A tyrosine on one strand of our target, a methyltransferase type 11 domain-containing protein from Paenibacillus, meets the starting binder through both its backbone and its ring. That binder is a 70-residue minibinder. Every structure we discuss is a computer model, and every binding outcome is a prediction drawn from it, with nothing measured.

Here is the target: MTCIDLSSEMVRFCKAKGLDAHVMDFYELDFPEGAFDAVYALNCLLHVPNHEMGVVLSGIRRVLKPGGVFYLGLYGGRDSEGIWEEDWCEPKRFFAFRSDESVQALVKPYFRLEYFNKVQLEEGNPHFQSFILRKSGE

And here is the starting binder: QILLLLFDDEDILPEHGITIRVFKDDDREIIEMEISNDDGTEYIRLSIDDDGDVDIKVEADDGRPVPPFN

Structure prediction before any mutation:
Amino acid sequence: MTCIDLSSEMVRFCKAKGLDAHVMDFYELDFPEGAFDAVYALNCLLHVPNHEMGVVLSGIRRVLKPGGVFYLGLYGGRDSEGIWEEDWCEPKRFFAFRSDESVQALVKPYFRLEYFNKVQLEEGNPHFQSFILRKSGE
Amino acid sequence: QILLLLFDDEDILPEHGITIRVFKDDDREIIEMEISNDDGTEYIRLSIDDDGDVDIKVEADDGRPVPPFN
Repeated sequence: MTCIDLSSEMVRFCKAKGLDAHVMDFYELDFPEGAFDAVYALNCLLHVPNHEMGVVLSGIRRVLKPGGVFYLGLYGGRDSEGIWEEDWCEPKRFFAFRSDESVQALVKPYFRLEYFNKVQLEEGNPHFQSFILRKSGE
Repeated sequence: QILLLLFDDEDILPEHGITIRVFKDDDREIIEMEISNDDGTEYIRLSIDDDGDVDIKVEADDGRPVPPFN
């Protein structure tokens, strides 16, 4: 199993647990085409502006084998982009929250949608969007 | 082979109704994810064997059928 993160500290933790971990930006995946059977992304693509999603999704699609699986989980539920003023981090981060329809429209050019579900995890927060996506075999 | 895209924010994990377990069972690498709220639990398991065959299971703990698409 291979892991990537921008944080060298997170990568160090993963390596200490015996994982094949790398400091890498998911905008520029430095792996061969078709290197992976599956990609798993949780709460990372909500930090990608809508106009940059094509670059990111293309990169993920490239490293997947034909018929490969992409799990995508992120908060959303309404269309809103910008610095999220309720973010607990400092400096406050950019978030791209997407309606269920918008996020599906963003991923469908790159993947076949096999499963979508939404879960309200915490009252008053955006809901969680859970996807199973597939790279077509051809 | 599974690629994990990790995020920098640890506080989004298990305390927010999402738990992930990553482990090996026999020759299979497994990611199990539980997404829970007051209404029930959704369970997603992704497993991959040494030959690269990917198996996906999606279950609702309250017995709800898994919808194919919204």

The tyrosine is target Y40. The binder's N-terminal segment runs between it and target T2 and I4, pairing backbone to backbone on both sides. Later binder strands cover target Y71, Y115 and F128. All substitutions are in the binder, and we compare each mutant with the parent sequence, meaning the best design so far.

We begin with D11->V and H16->Y, both in a loop, and predicted binding is weaker. In the parent, D11 only grazes target W88, while H16 hydrogen-bonds to target E122. Losing that bond may matter, but the mutant cannot be placed reliably, so we keep the starting sequence.

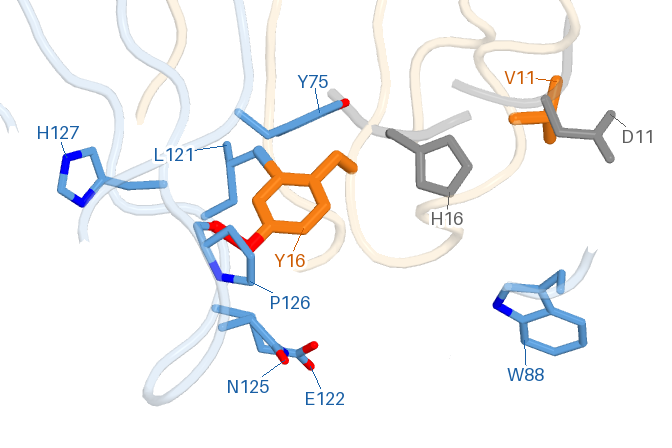
H16->Y and D11->V near target E122 and W88, with old side chains gray, new ones orange and target residues blue. Each close-up shows one of several predicted models, with close polar atoms joined by dashes; the text goes by what most predictions agree on, which may be fewer bonds.

Next, I18->E with D39->Y comes out far ahead in the prediction. On the second strand, I18 leans on target L121 and F128; glutamate instead lies against target L42 and hydrogen-bonds to N43 and Y75, whose polar groups suit a carboxylate. In a loop, D39 has no lasting partner, whereas tyrosine spreads across target Q120, L121 and E122. Either could drive the gain, and both enter the parent sequence.

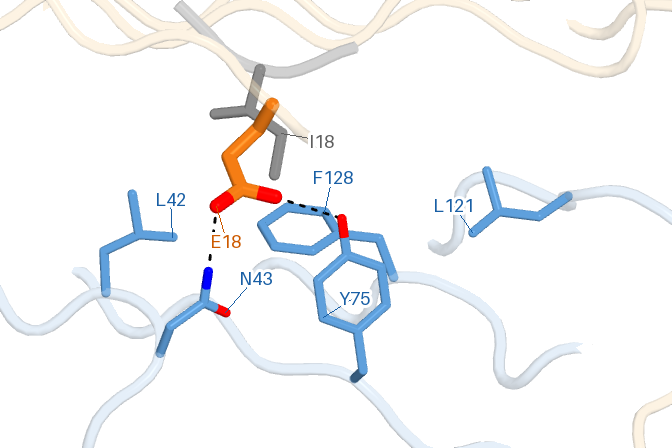
I18->E among target L42, N43, Y75, L121 and F128.

D9->S with E18->K is expected to hurt. Serine gives up a loop contact with target M10. Lysine keeps the bond to target Y75 and reaches F128, but loses N43 and L42. Unlike glutamate, it cannot accept a hydrogen bond from an amide, which may explain part of the cost. The parent stands.

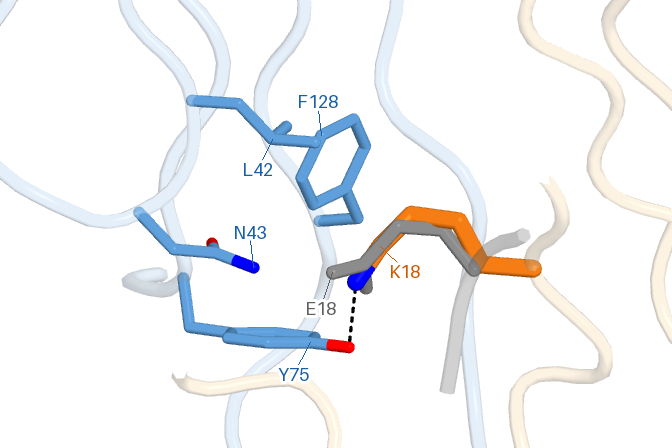
E18->K beside target L42, N43, Y75 and F128.

With E42->D and I56->R, predicted binding is much weaker, and no dependable complex emerges. The parent's E42, on the fourth strand, hydrogen-bonds to target Y115, N117 and S130; aspartate may be too short to do so. On the fifth strand, arginine brings charge to where I56 meets the hydrophobic target residues V69 and I132. We keep neither.

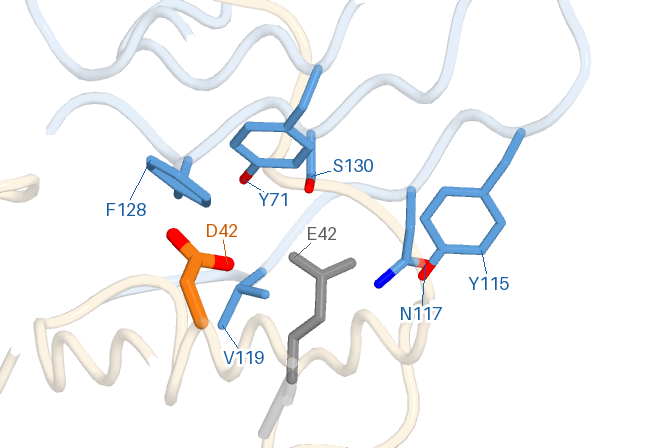
E42->D overlaid on the parent's pose, near target Y115, N117 and S130.

L3->N with M33->Q outperforms the parent in silico. On the third strand, M33 rests against target F128, while glutamine's amide hydrogen-bonds to target Y40 and Y71. Asparagine leaves the leucine's hydrophobic site around target F31, F36 and V39 and pairs with target T2. The N-terminal segment appears to slide by one residue, with binder L4 now contacting target I4 and L29. Both substitutions carry forward.

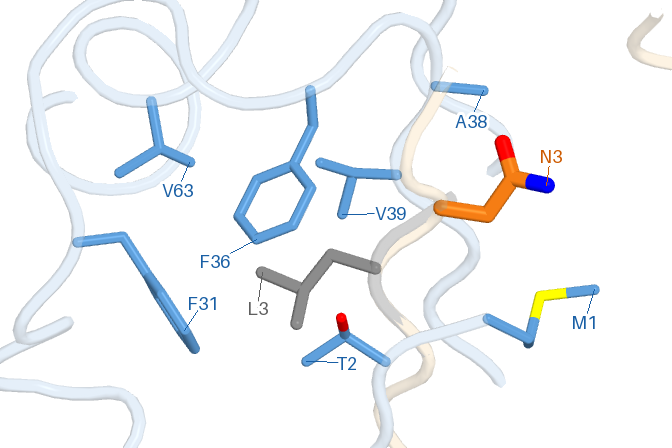
L3->N near target M1, T2, F31, F36 and V39.

L5->V with G17->L is predicted to weaken binding sharply, leaving the binder's position uncertain. Parent L5 pairs with target T2 and I4 and nestles against M1, C3 and Y40, a surface valine may fill less well. G17 only skims target Y75, but leucine could restrict its loop. The parent stays.

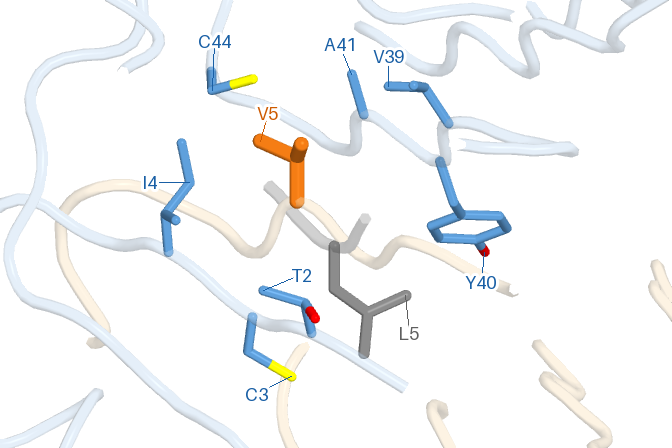
L5->V among target T2, C3, I4 and Y40.

The pair E18->V and V54->W falls far behind in the prediction and yields no trustworthy arrangement. Valine cannot make the glutamate's side-chain bonds to target N43 and Y75. Tryptophan may also be too bulky for the spot V54 occupies beside target D37 and V69. We drop both.

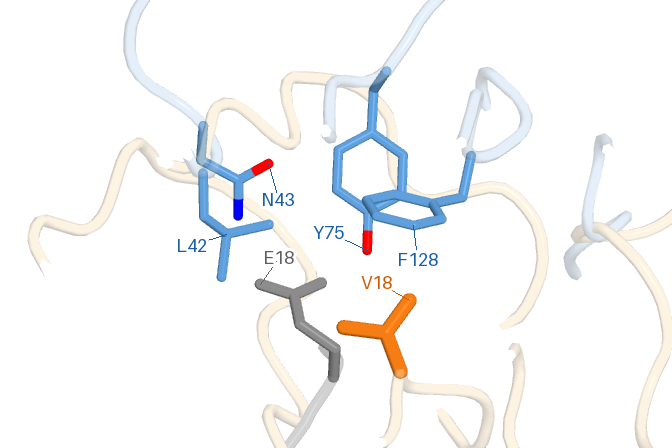
E18->V overlaid on the parent's pose, near target L42, N43 and Y75.

E42->K with I48->Q underperforms in silico. Lysine contacts target V119 and L121 but loses the bonds to Y115, N117 and S130, and the whole binder shifts. Position 48 is marginal to the interface with either side chain, so the lost network is the likelier cause. The parent is unchanged.

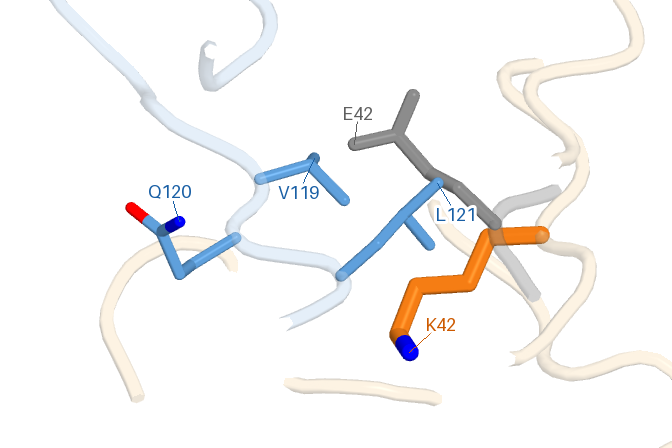
E42->K near target V119, Q120 and L121, with the parent overlaid on the new pose.

For D11->Y and F69->D, predicted binding is weaker. The backbone of D11 hydrogen-bonds to target W88 and R93, and the ring of F69, in the binder's tail, lies against target G77, R78, F97, N125 and P126. Neither replacement holds a lasting contact. Two loop anchors seem to go at once, and we retain the parent.

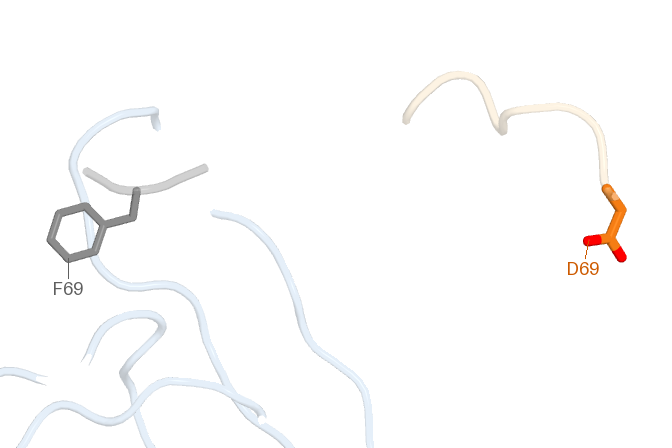
F69->D with the parent overlaid on the new pose and no target residue close enough to draw.

G52->H with I56->K is expected to hurt a great deal, and the model finds no convincing placement. G52 only brushes target D37, though a larger residue could strain the backbone there. Lysine, like arginine earlier, introduces charge beside target V69 and I132. That suggests a hydrophobic preference at position 56, although neither substitution appears alone. The parent remains.

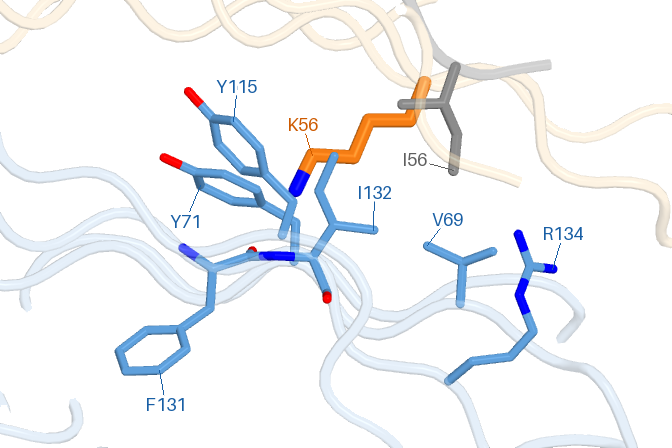
I56->K overlaid on the parent's pose, near target V69, Y71 and I132.

I2->T with L6->I is predicted to weaken binding greatly. Threonine keeps the contacts with target F36 and D37. Isoleucine preserves the pairing with target Y40 and L42 and even adds V39 and C44. Elsewhere, binder E18 loses target L42 and binder H16 loses its packing against target E122, but these contacts hardly explain so large a drop. Neither substitution is kept.

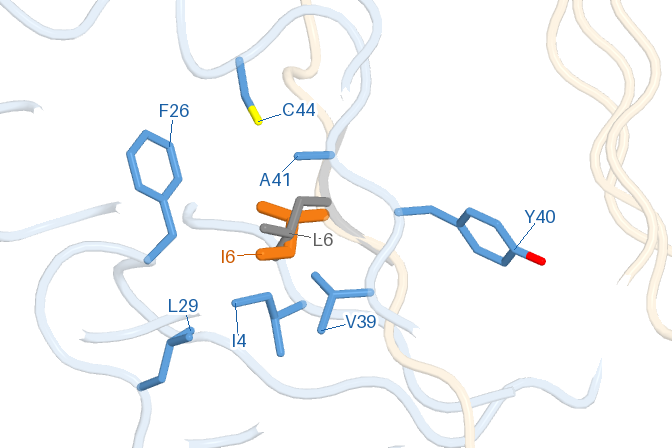
L6->I among target I4, F26, V39, A41 and C44.

Together, L13->I, Q33->W and E42->D come out far behind in the prediction, with no reliable complex to inspect. In the parent, loop residue L13 fits against target Y75, W84, N125 and P126, where different branching might matter. Tryptophan removes the amide bridging target Y40 and Y71, and aspartate again shortens position 42. We cannot divide the blame, and the parent holds.

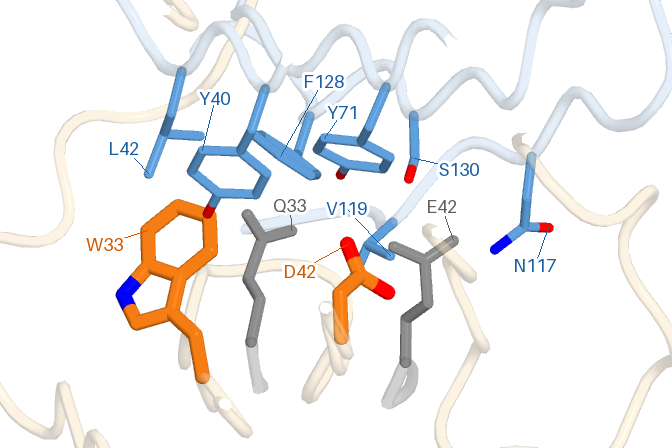
Q33->W and E42->D overlaid on the parent's pose, near target Y40, Y71, N117 and S130.

E10->D, Q33->R and A60->V together underperform in silico. Aspartate loses the loop's contacts with target C89 and R93. Arginine lies against target L42 and F128, giving up the bonds to Y40 and Y71. Position 60 stays peripheral, so the other two are the more plausible causes. We stay with the parent.

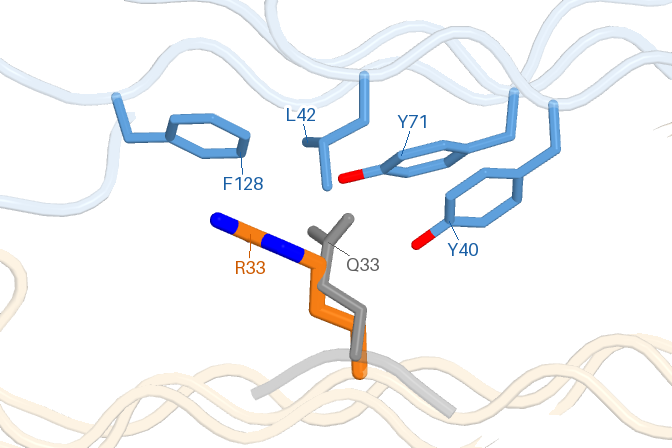
Q33->R among target Y40, L42, Y71 and F128.

With L5->Y and Q33->Y, predicted binding is far weaker. Y5 keeps the leucine's partners, including target M1, C3 and Y40. Y33 abandons target Y40 and Y71 to hydrogen-bond with N43 and Y75, where it may compete with binder E18. New hydrogen bonds need not make up for old ones, and we keep neither substitution.

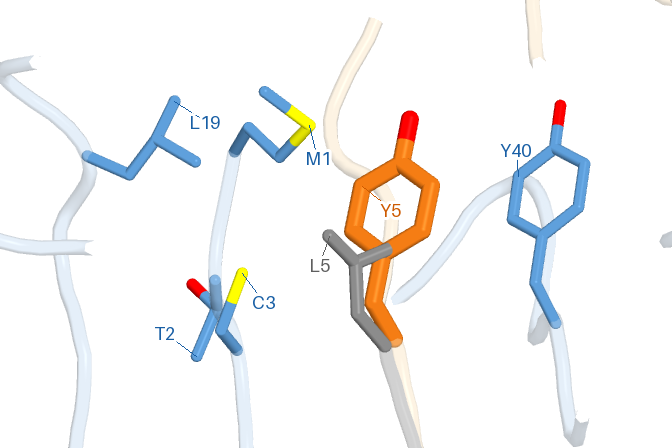
L5->Y beside target M1, C3 and Y40.

The combination of I2->L, D8->Y and I12->P is predicted to strengthen binding. L2 loses backbone pairing with target D37 but adds F31 to its contact with F36. Y8 trades a bond to target H47 and a salt bridge with R93 for packing against M10 and L42. P12 loses target L46, retains N43, Y75 and F95, and may stiffen its loop. The N-terminal segment appears to slide again, with binder N3 now pairing with target D37 and A38. All three join the parent sequence, with the credit unresolved.

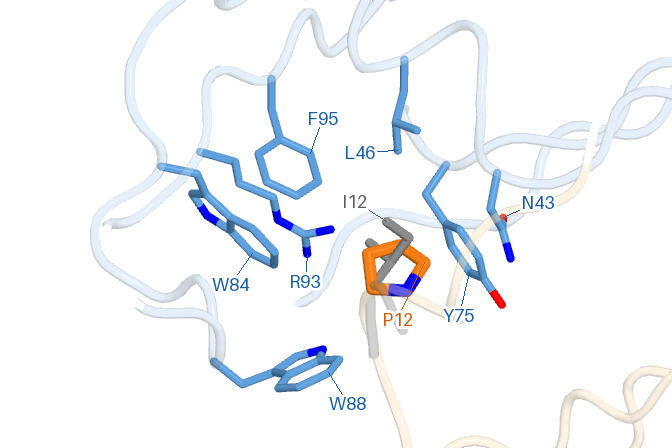
I12->P among target N43, L46, Y75 and F95.

N3->L with I35->V is expected to hurt. Leucine returns to its original site at target F31, F36 and V39, while binder L2 loses target F36 and binder L5 loses target T2, suggesting that the strand slips back. On the third strand, the smaller valine keeps target V119 and F128 but loses Y75. The parent stands.

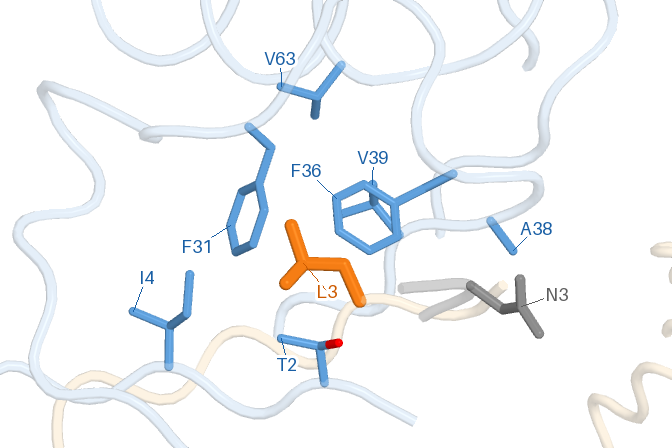
N3->L near target F31, F36 and V39, with the parent overlaid on the new pose.

Q1->K, combined with N3->L and I35->V, also comes out behind in the prediction. Parent Q1 has no lasting partner, whereas K1 contacts target F36 and pairs with D37 and A38. Glutamine makes similar contacts in the previous mutant, so these probably reflect the strand's position. L3 and V35 behave as before, and lysine does not rescue them.

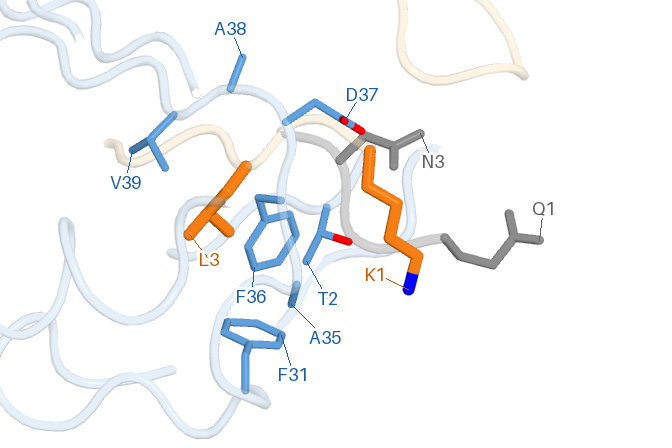
N3->L and Q1->K near target F36, D37 and A38, with the parent overlaid on the new pose.

Our best design therefore carries I2->L, L3->N, D8->Y, I12->P, I18->E, M33->Q and D39->Y. Its modelled interface is confident, and its predicted binding is far stronger than that of the starting binder.

Its sequence is: QLNLLLFYDEDPLPEHGETIRVFKDDDREIIEQEISNDYGTEYIRLSIDDDGDVDIKVEADDGRPVPPFN

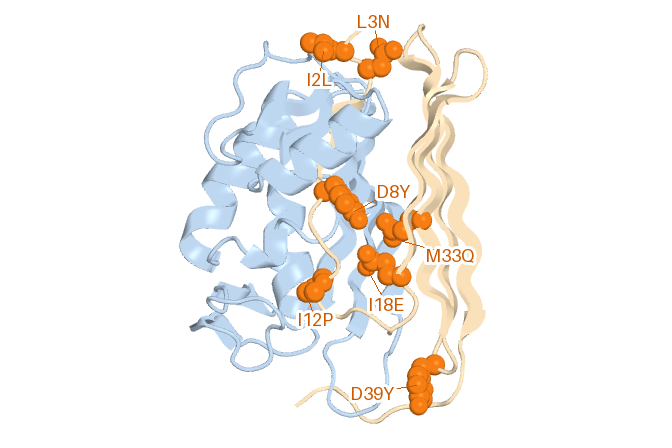
The final complex, with target pale blue, binder pale orange and side chains that differ from the start as orange spheres.

So what does this target want? Since the substitutions come in groups, preferences at single positions remain inferences. The predictions favor a hydrophobic binder strand at positions 4 to 7, paired with target T2 and I4 on one side and A38, Y40 and L42 on the other. Asparagine at position 3 seems to help set its alignment. They also favor polar side chains of the right reach: binder E18 for target N43 and Y75, binder Q33 for target Y40 and Y71, and binder E42 for target Y115, N117 and S130.

Around that core, the predictions favor hydrophobic binder residues at 13, 35, 54 and 56, proline at 12, and aromatic rings at 8, 39 and 69. They argue against positive charge at 18, 33, 42 or 56, a shorter acid at 42, bulky rings at 33 or 54, and replacements that strip the binder's loop and tail of their contacts.